Side-chain replacements in a nanobody directed at Leucobacter NrdH-redoxin

Target, NrdH-redoxin: MHVDEGEAREPGTPAAELADYLPRPGSVTVFSAAWCGYCTALKAGLARAGTEVREVMIEEDPAAERIAIAANGGDWLIPTVVFSDGSIRVNPGVRGVSERLQQIDDGV

Starting nanobody: QVQLVESGGGLVQAGGSLRLSCAASGSLSRFSNLGWYRQAPGKQRELVAAIINDTRTEYADSVKGRFTLSRDNAKNTVYLQMNSLKPEDTAVYYCNVRGVGDYWGQGTQVTVSS

Structure prediction before any mutation:
């Protein structure tokens, strides 16, 4: 019997799928939609703060949708923000993103 | 992934106090929602106290003023201080954190005798 080297992920679970969305330290991934006013405001505020953003359009990305549903306990809300350490915040605002980035930078 | 271990439950007379602890195997700062739920026999599991979206603490109306939720990030531990306990507080208490999905402890029994 040949056993795989253990590098394959278990597909289909939101926790396993999160790895594909992890940003580098100091940047964020934002699950978003074009119609979303809070998402637009967050992106504008993060741009003014100099924070790099990877935007993922949730209606076009089933894995991102599953992650957002799991992060919000049953239905998704956007914006949902993913950090380099795998932490997630639901609709945190610019201040909430900045505070979490600082916590990660401080090793917390 | 995180593992949660509750402690501090037990039998106590009405009017007494208990402190529940929930030790996490990893950093609690990664989770935006942390807290305690309880389930009494024949009832649905209900929120007791939780920090929500890393910004506010919510308490069930039945425990406001008597229970206090706190956290110690250095110890990766969440606490529930339960004062002025009533027979109606008798339940299994579960620690919960939310990241991508919910993580639960196995529960600790709290029994309040009259």
């Amino acid at each position: 019997m040949h056993v795989d080297e253990g590098e394959a992920r278990e597909p289909g679970t939101p926790a396993a799928e999160l790895a594909d969305y992890l940003p580098r330290p100091g940047s964020v991934t934002v699950f978003s939609a074009a119609w979303c006013g809070y998402c637009t405001a967050l992106k504008a505020g993060l741009a003014r703060a100099g924070t790099e953003v990877r935007e993922v359009m949730i209606e076009e990305d089933p894995a991102a949708e599953r992650i957002a549903i799991a992060a919000n306990g049953g239905d998704w809300l956007i914006p949902t923000v993913v950090f380099s350490d795998g932490s997630i915040r639901v609709n945190p605002g610019v201040r909430g993103v900045s505070e979490r980035l600082q916590q990660i930078d401080d090793g917390v | 992934q995180v593992q949660l271990v509750e402690s501090g439950g037990g039998l106590v007379q009405a009017g007494g106090s208990l402190r529940l602890s929930c030790a996490a195997s990893g950093s609690l700062s990664r989770f935006s929602n942390l807290g305690w739920y309880r389930q009494a026999p024949g009832k649905q599991r209900e929120l007791v106290a939780a920090i929500i979206n890393d910004t506010r603490t919510e308490y069930a109306d039945s425990v406001k003023g008597r229970f206090t939720l706190s956290r110690d990030n250095a110890k990766n531990t969440v606490y529930l201080q339960m004062n002025s306990l009533k027979p109606e507080d008798t339940a299994v208490y579960y620690c919960n954190v939310r990241g991508v999905g919910d993580y639960w402890g196995q529960g600790t029994q709290v029994t309040v005798s009259s």

The site centres on the target strand G86 to V90, with the adjoining D85, a hydrophobic patch (P14, A15, L18, I67, I88) and the stretch A70 to G73. The binder's CDR1 and CDR2 loops meet target R89, while CDR3 covers the patch and that stretch. Residues are numbered sequentially along each chain, not by an antibody scheme, and every replacement is in the binder. All structures and binding outcomes are computed predictions, not measurements.

1. S29->D and D54->Y alter a serine hydrogen-bonded to target R89, R100 and V108, and an aspartate salt-bridged to R89. If they are made, binding is predicted to be far poorer than with the starting design. No reliable pose emerges; losing the charge opposite R89 is a plausible cause.

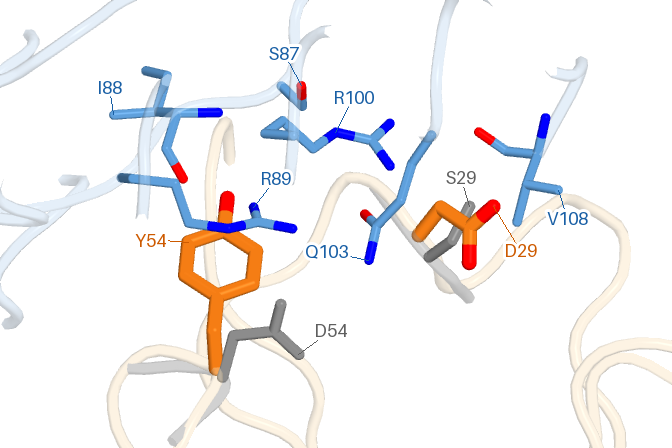
S29->D and D54->Y laid onto the earlier pose near target R89 and R100, with old side chains gray, new ones orange and target residues blue. Here and below, any dashes link polar atoms that lie close in one sampled model; only those that persist from model to model count as bonds in the text.

2. G99->S and V100->F change a glycine grazing target A70 and A71 and a valine seated on the hydrophobic patch. The variant is expected to bind far worse. Its placement is uncertain, but the larger side chains may crowd the CDR3 tip.

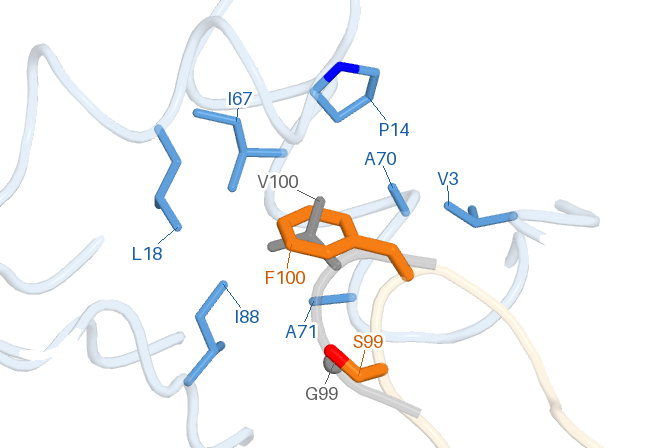
G99->S and V100->F near target L18, A70 and I88.

3. S29->D is now paired with G101->L, at a glycine sharing a backbone hydrogen bond with target A70. Against the best design so far, the variant is predicted to bind far more weakly. The model cannot place it confidently, and either replacement could be responsible.

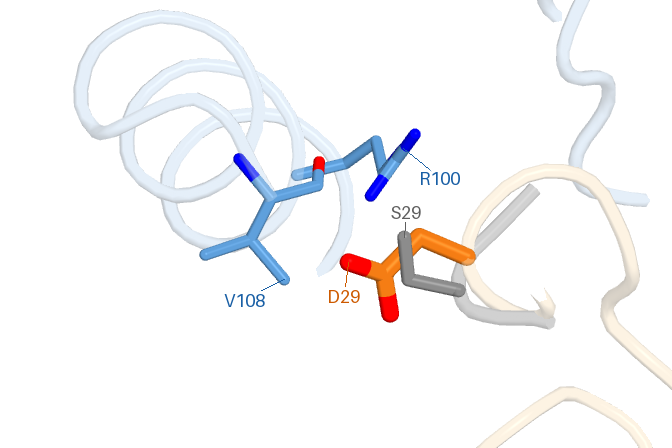
S29->D laid onto the earlier pose near target R100 and V108.

4. R30->K and S32->P replace an arginine hydrogen-bonded to the backbone of target D85 and a serine resting against R89. With both made, binding is expected to be far poorer. No dependable complex results, perhaps because proline restricts the CDR1 backbone.

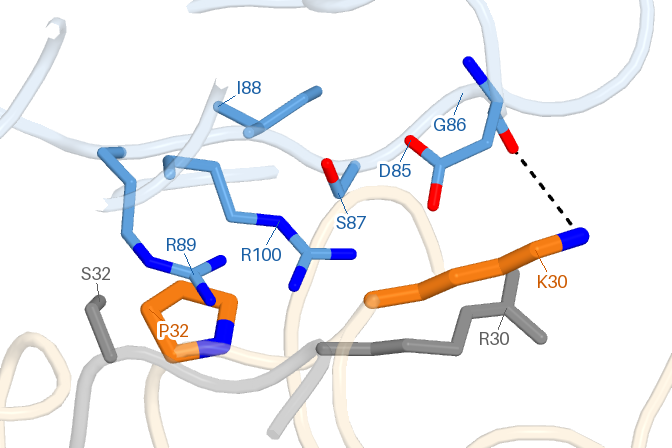
R30->K and S32->P near target D85 and R89.

5. S27->Y and G101->T change a serine just reaching target V108 and the glycine bonded to A70. The variant is predicted to bind worse. Y27 packs against V108 and binder R30 gains a salt bridge to D85, but T101 loses the A70 bond and only brushes A15. Binder R98 and V100 lose their packing with A71 and I88 respectively, suggesting that threonine displaces CDR3.

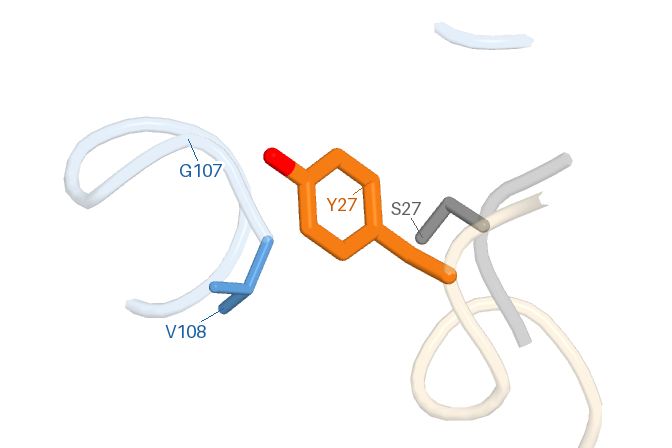
S27->Y beside target G107 and V108.

6. G101->W and Y103->I replace that same glycine and a tyrosine skimming target A15. Compared with the best design so far, the variant is expected to bind more weakly. Its pose is unresolved, although position 101 may again lack room for a side chain.

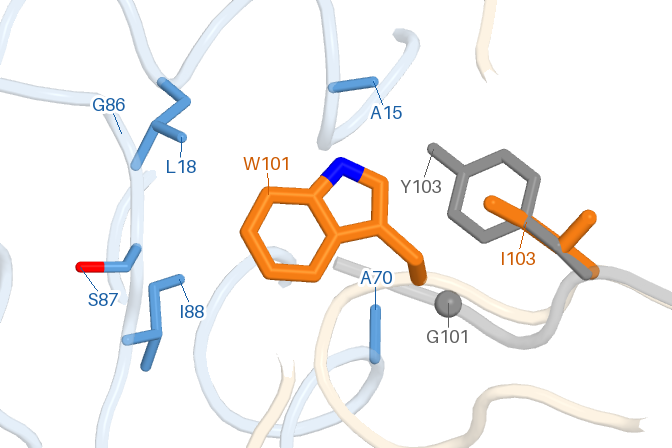
G101->W and Y103->I laid onto the earlier pose near target A15 and A70.

7. R30->S and N53->M alter the arginine bonded to target D85 and an asparagine at the edge of V90. If they are made, binding is predicted to be far poorer. No trustworthy pose is found; serine may be too short to reach the target around D85.

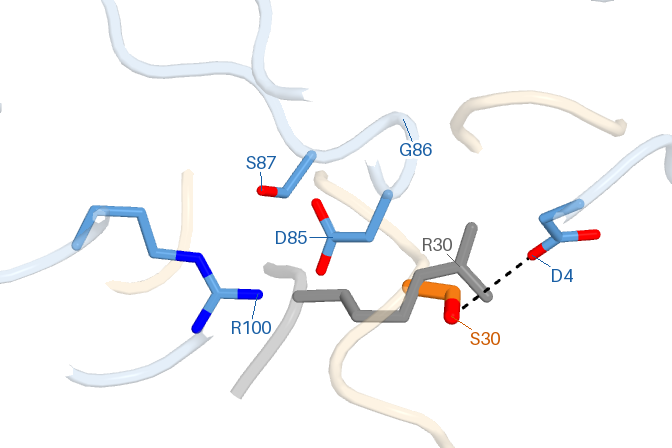
R30->S near target D85, G86 and S87.

8. R30->K and F31->Y change that arginine and a phenylalanine in faint contact with target R89. The variant is expected to bind about equally and is not retained. K30 trades the D85 bond for packing against S87 and a backbone hydrogen bond to R89, while Y31 stays peripheral. This tolerance of lysine points to proline as the likelier problem in step 4.

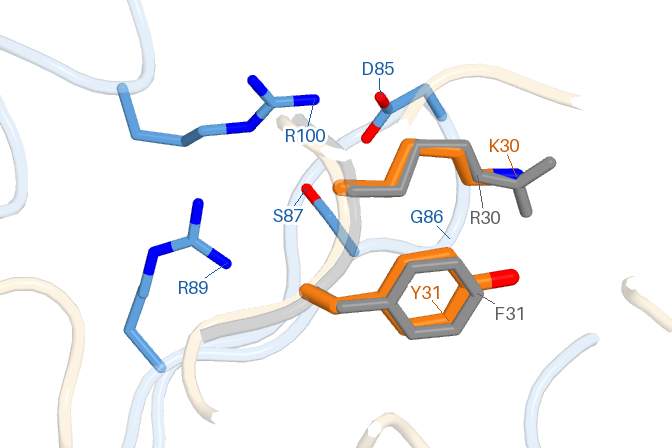
R30->K and F31->Y near target S87 and R89.

9. F31->Y and S32->Q replace the phenylalanine grazing target R89 and the serine packed against it. Against the starting design, the variant is predicted to bind far more tightly, and both replacements are carried forward. Q32 hydrogen-bonds to the backbone of target A71, binder N53 now packs against V90, and Y31 still only brushes R89. Glutamine's longer reach is a plausible explanation, though it is not tested alone.

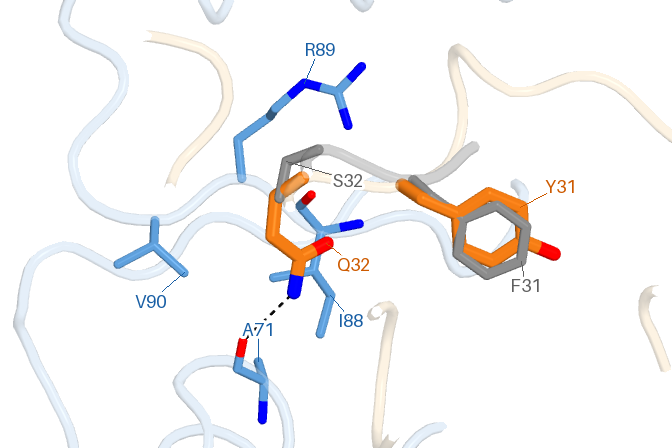
F31->Y and S32->Q near target A71, R89 and V90.

10. N53->F and R98->G change the asparagine against target V90 and an arginine lying along A71, N72 and G73. With both made, binding is expected to be far poorer than with the step 9 design. The pose is uncertain, but glycine would forfeit the packing supplied by the long arginine side chain.

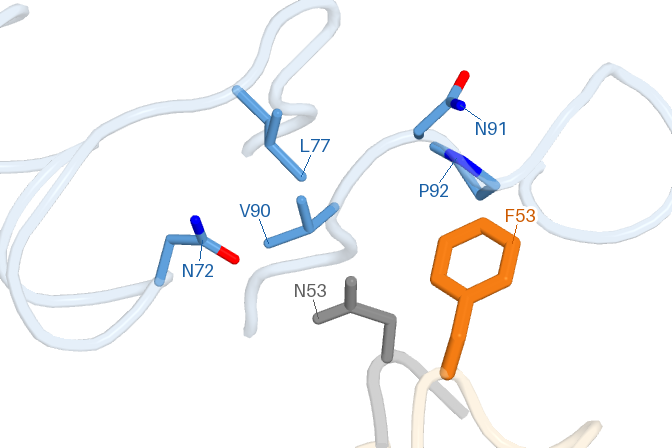
N53->F laid onto the earlier pose near target N72 and V90.

11. D54->G and G99->L replace the salt-bridge partner of target R89 and the glycine near A70 and A71. The variant is predicted to bind far worse. The pose shifts, the bridge disappears and L99 makes only glancing contacts. Binder R30 loses a backbone bond to R89, and R98 leaves A71 and N72. Lost charge and added bulk may both contribute.

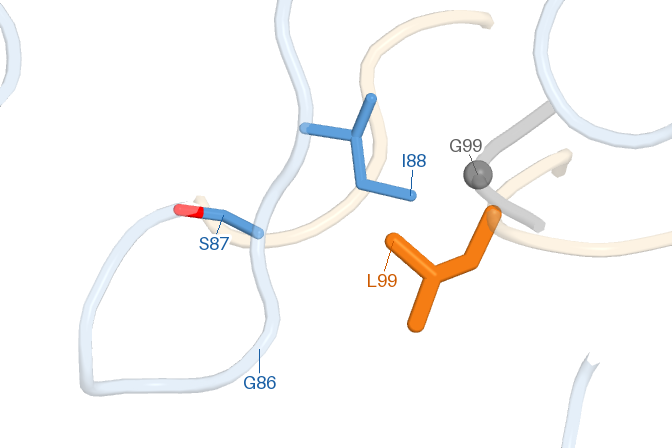
G99->L beside target G86, S87 and I88.

12. R98->Y and V100->L alter the arginine along target A71 to G73 and the valine on P14, A15 and I88. Relative to the best design so far, predicted binding is far weaker. No convincing pose emerges. Leucine keeps the hydrophobic character, so shape may matter here, although the tyrosine alone could explain the loss.

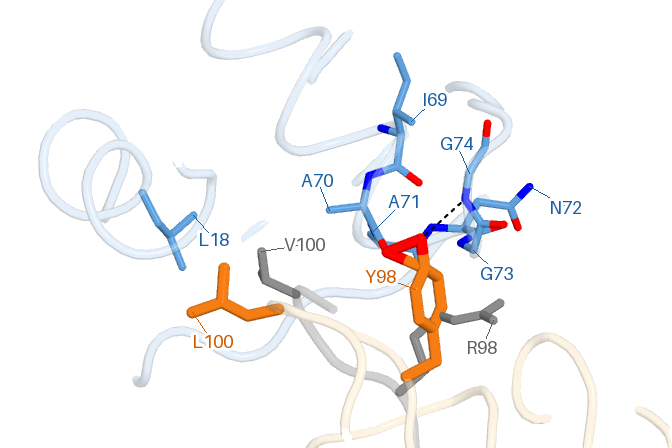
R98->Y and V100->L near target L18, A71 and N72.

13. S27->V and N53->Q change the serine close to target V108 and the asparagine against V90. If they are made, binding is expected to be far poorer. The variant cannot be placed reliably, and these modest contacts do not explain so large an effect.

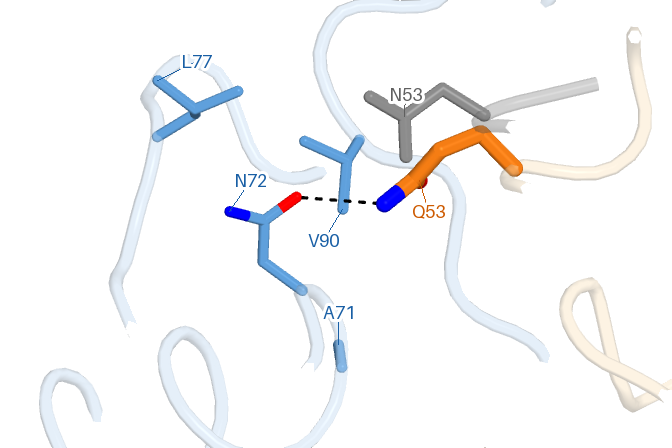
N53->Q near target N72, L77 and V90.

14. R30->S and Y31->H are made together. In the best design so far, R30 forms a salt bridge and hydrogen bond with target D85 and a backbone bond to R89, which Y31 grazes. The variant is predicted to bind far worse. Its contacts are uncertain, but shortening residue 30 may cost contact, as in step 7.

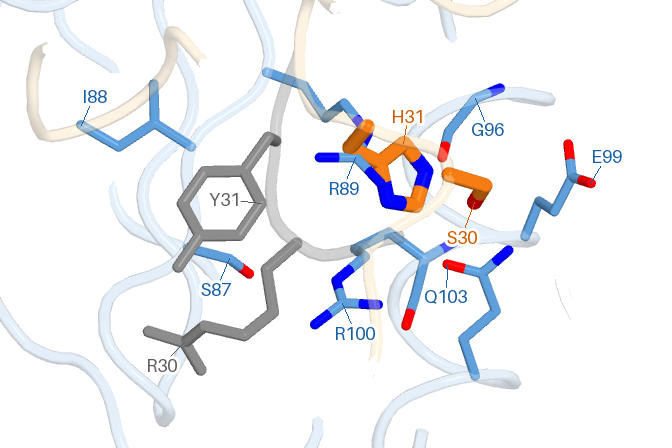
R30->S and Y31->H laid onto the earlier pose near target S87 and R89.

15. R30->S and Y31->K replace the same neighbours of target D85 and R89. Against the best design so far, the variant is expected to bind far more weakly. Again no pose is dependable. The recurring serine is suspect, and lysine could also be repelled by target R89 and R100.

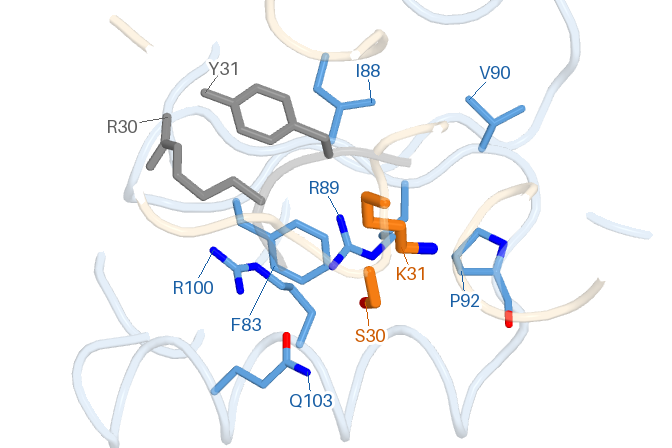
R30->S and Y31->K laid onto the earlier pose near target R89 and R100.

16. S29->Y and R30->Y change residues whose backbones bond to target R89, the arginine also engaging D85. With both made, binding is predicted to be far poorer. The complex is poorly defined; adjacent tyrosines may be too bulky here.

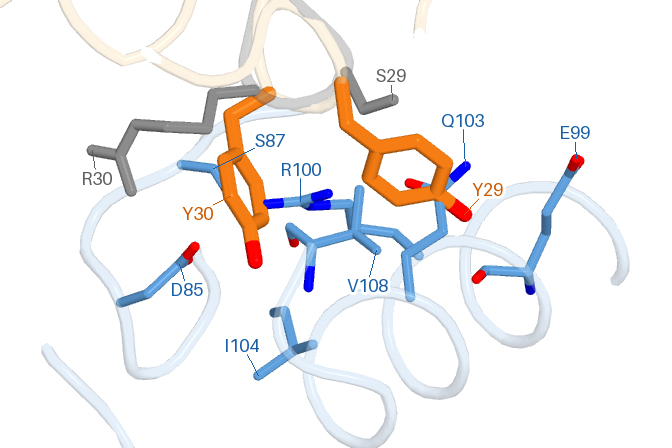
S29->Y and R30->Y laid onto the earlier pose near target D85, R100 and Q103.

17. N53->I and D54->Y replace the CDR2 residues that pack against target V90 and pair with R89. The variant is expected to bind far worse. It adopts a different pose, with I53 against target I58, I69 and W76 to I78, and Y54 against A33, W35, C36 and I78. The more hydrophobic loop, lacking its salt bridge, may be drawn to another surface.

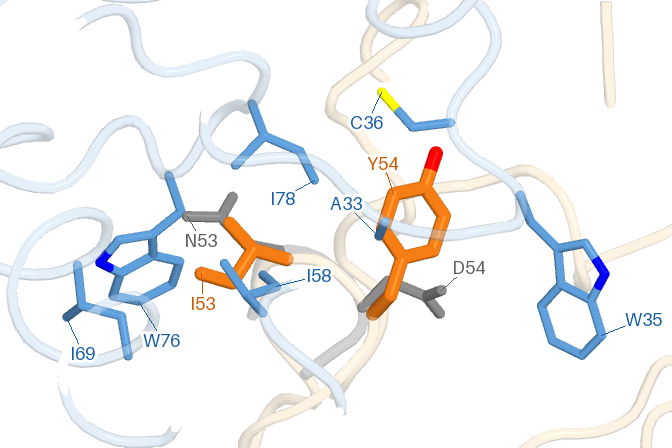
N53->I and D54->Y near target W35, W76 and I78, with the old binder laid onto the new pose.

18. Q32->S and N53->F alter the glutamine bonded to target A71 and the asparagine against V90. Compared with the best design so far, predicted binding is far weaker. The binder docks differently: S32 bonds to the backbone of target G86, while F53 occupies the hydrophobic patch and shares a backbone bond with I88. The phenylalanine may compete with binder V100 for this patch.

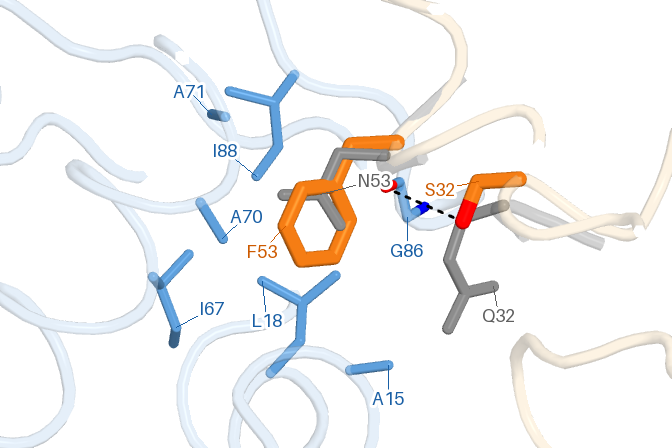
Q32->S and N53->F near target L18, G86 and I88, with the old binder laid onto the new pose.

19. S29->N and R30->H change the serine whose backbone bonds to target R89 and the arginine engaging D85 and R89. If they are made, binding is predicted to be better, and both are kept. N29 retains the R89 bond and packs against Q103. H30 lies along D85, G86 and S87 without the arginine's polar bonds, and binder N53 loses its packing against V90. A closer fit may outweigh these losses, but neither replacement can be credited alone.

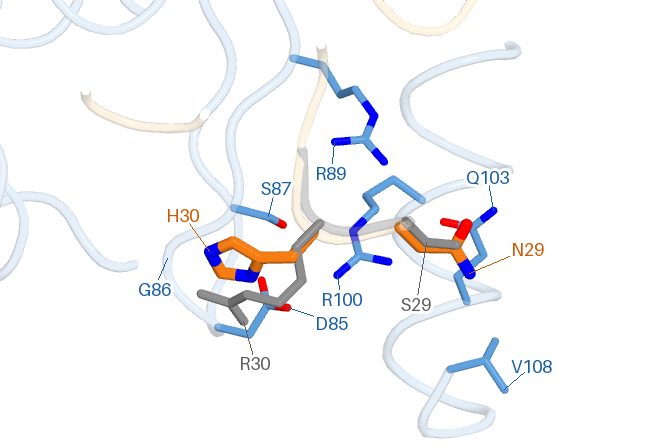
S29->N and R30->H near target D85, S87, R89 and Q103.

The best design overall carries S29->N, R30->H, F31->Y and S32->Q. It is predicted to bind far better than the starting nanobody, and its interface is modelled with moderate confidence.

Final nanobody: QVQLVESGGGLVQAGGSLRLSCAASGSLNHYQNLGWYRQAPGKQRELVAAIINDTRTEYADSVKGRFTLSRDNAKNTVYLQMNSLKPEDTAVYYCNVRGVGDYWGQGTQVTVSS

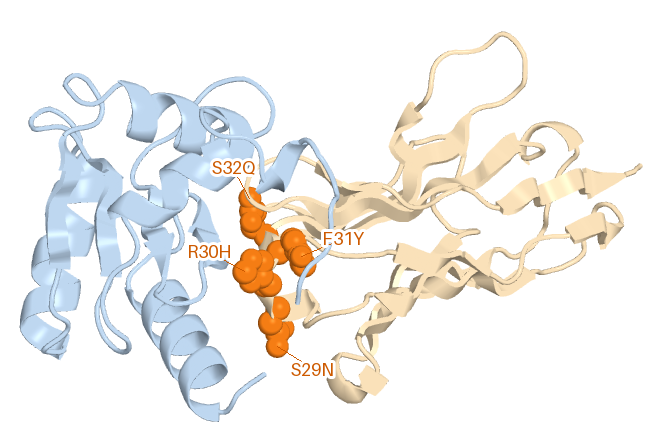
The final complex, with the target pale blue, the binder pale orange and side chains that differ from the start as orange spheres.

The predictions favor a binder whose CDR1 follows the target strand with medium-sized polar residues. N29 holds a backbone bond to target R89 and meets Q103, H30 covers D85 to S87, and Q32 reaches the backbone of A71. A salt bridge from position 30 appears dispensable, and Y31 makes little direct contact.

Elsewhere they favor the starting residues: acidic D54 opposite target R89, long R98 along A71 to G73, and compact, hydrophobic V100 on the patch, flanked by G99 and by G101 with its backbone bond to A70. They disfavor variants with aspartate at binder position 29, serine at 30, tyrosines at both, proline at 32, larger or more hydrophobic residues at 53, no charge at 54, or added bulk at 99 to 101. Because every step pairs two replacements, these preferences for single positions remain inferences.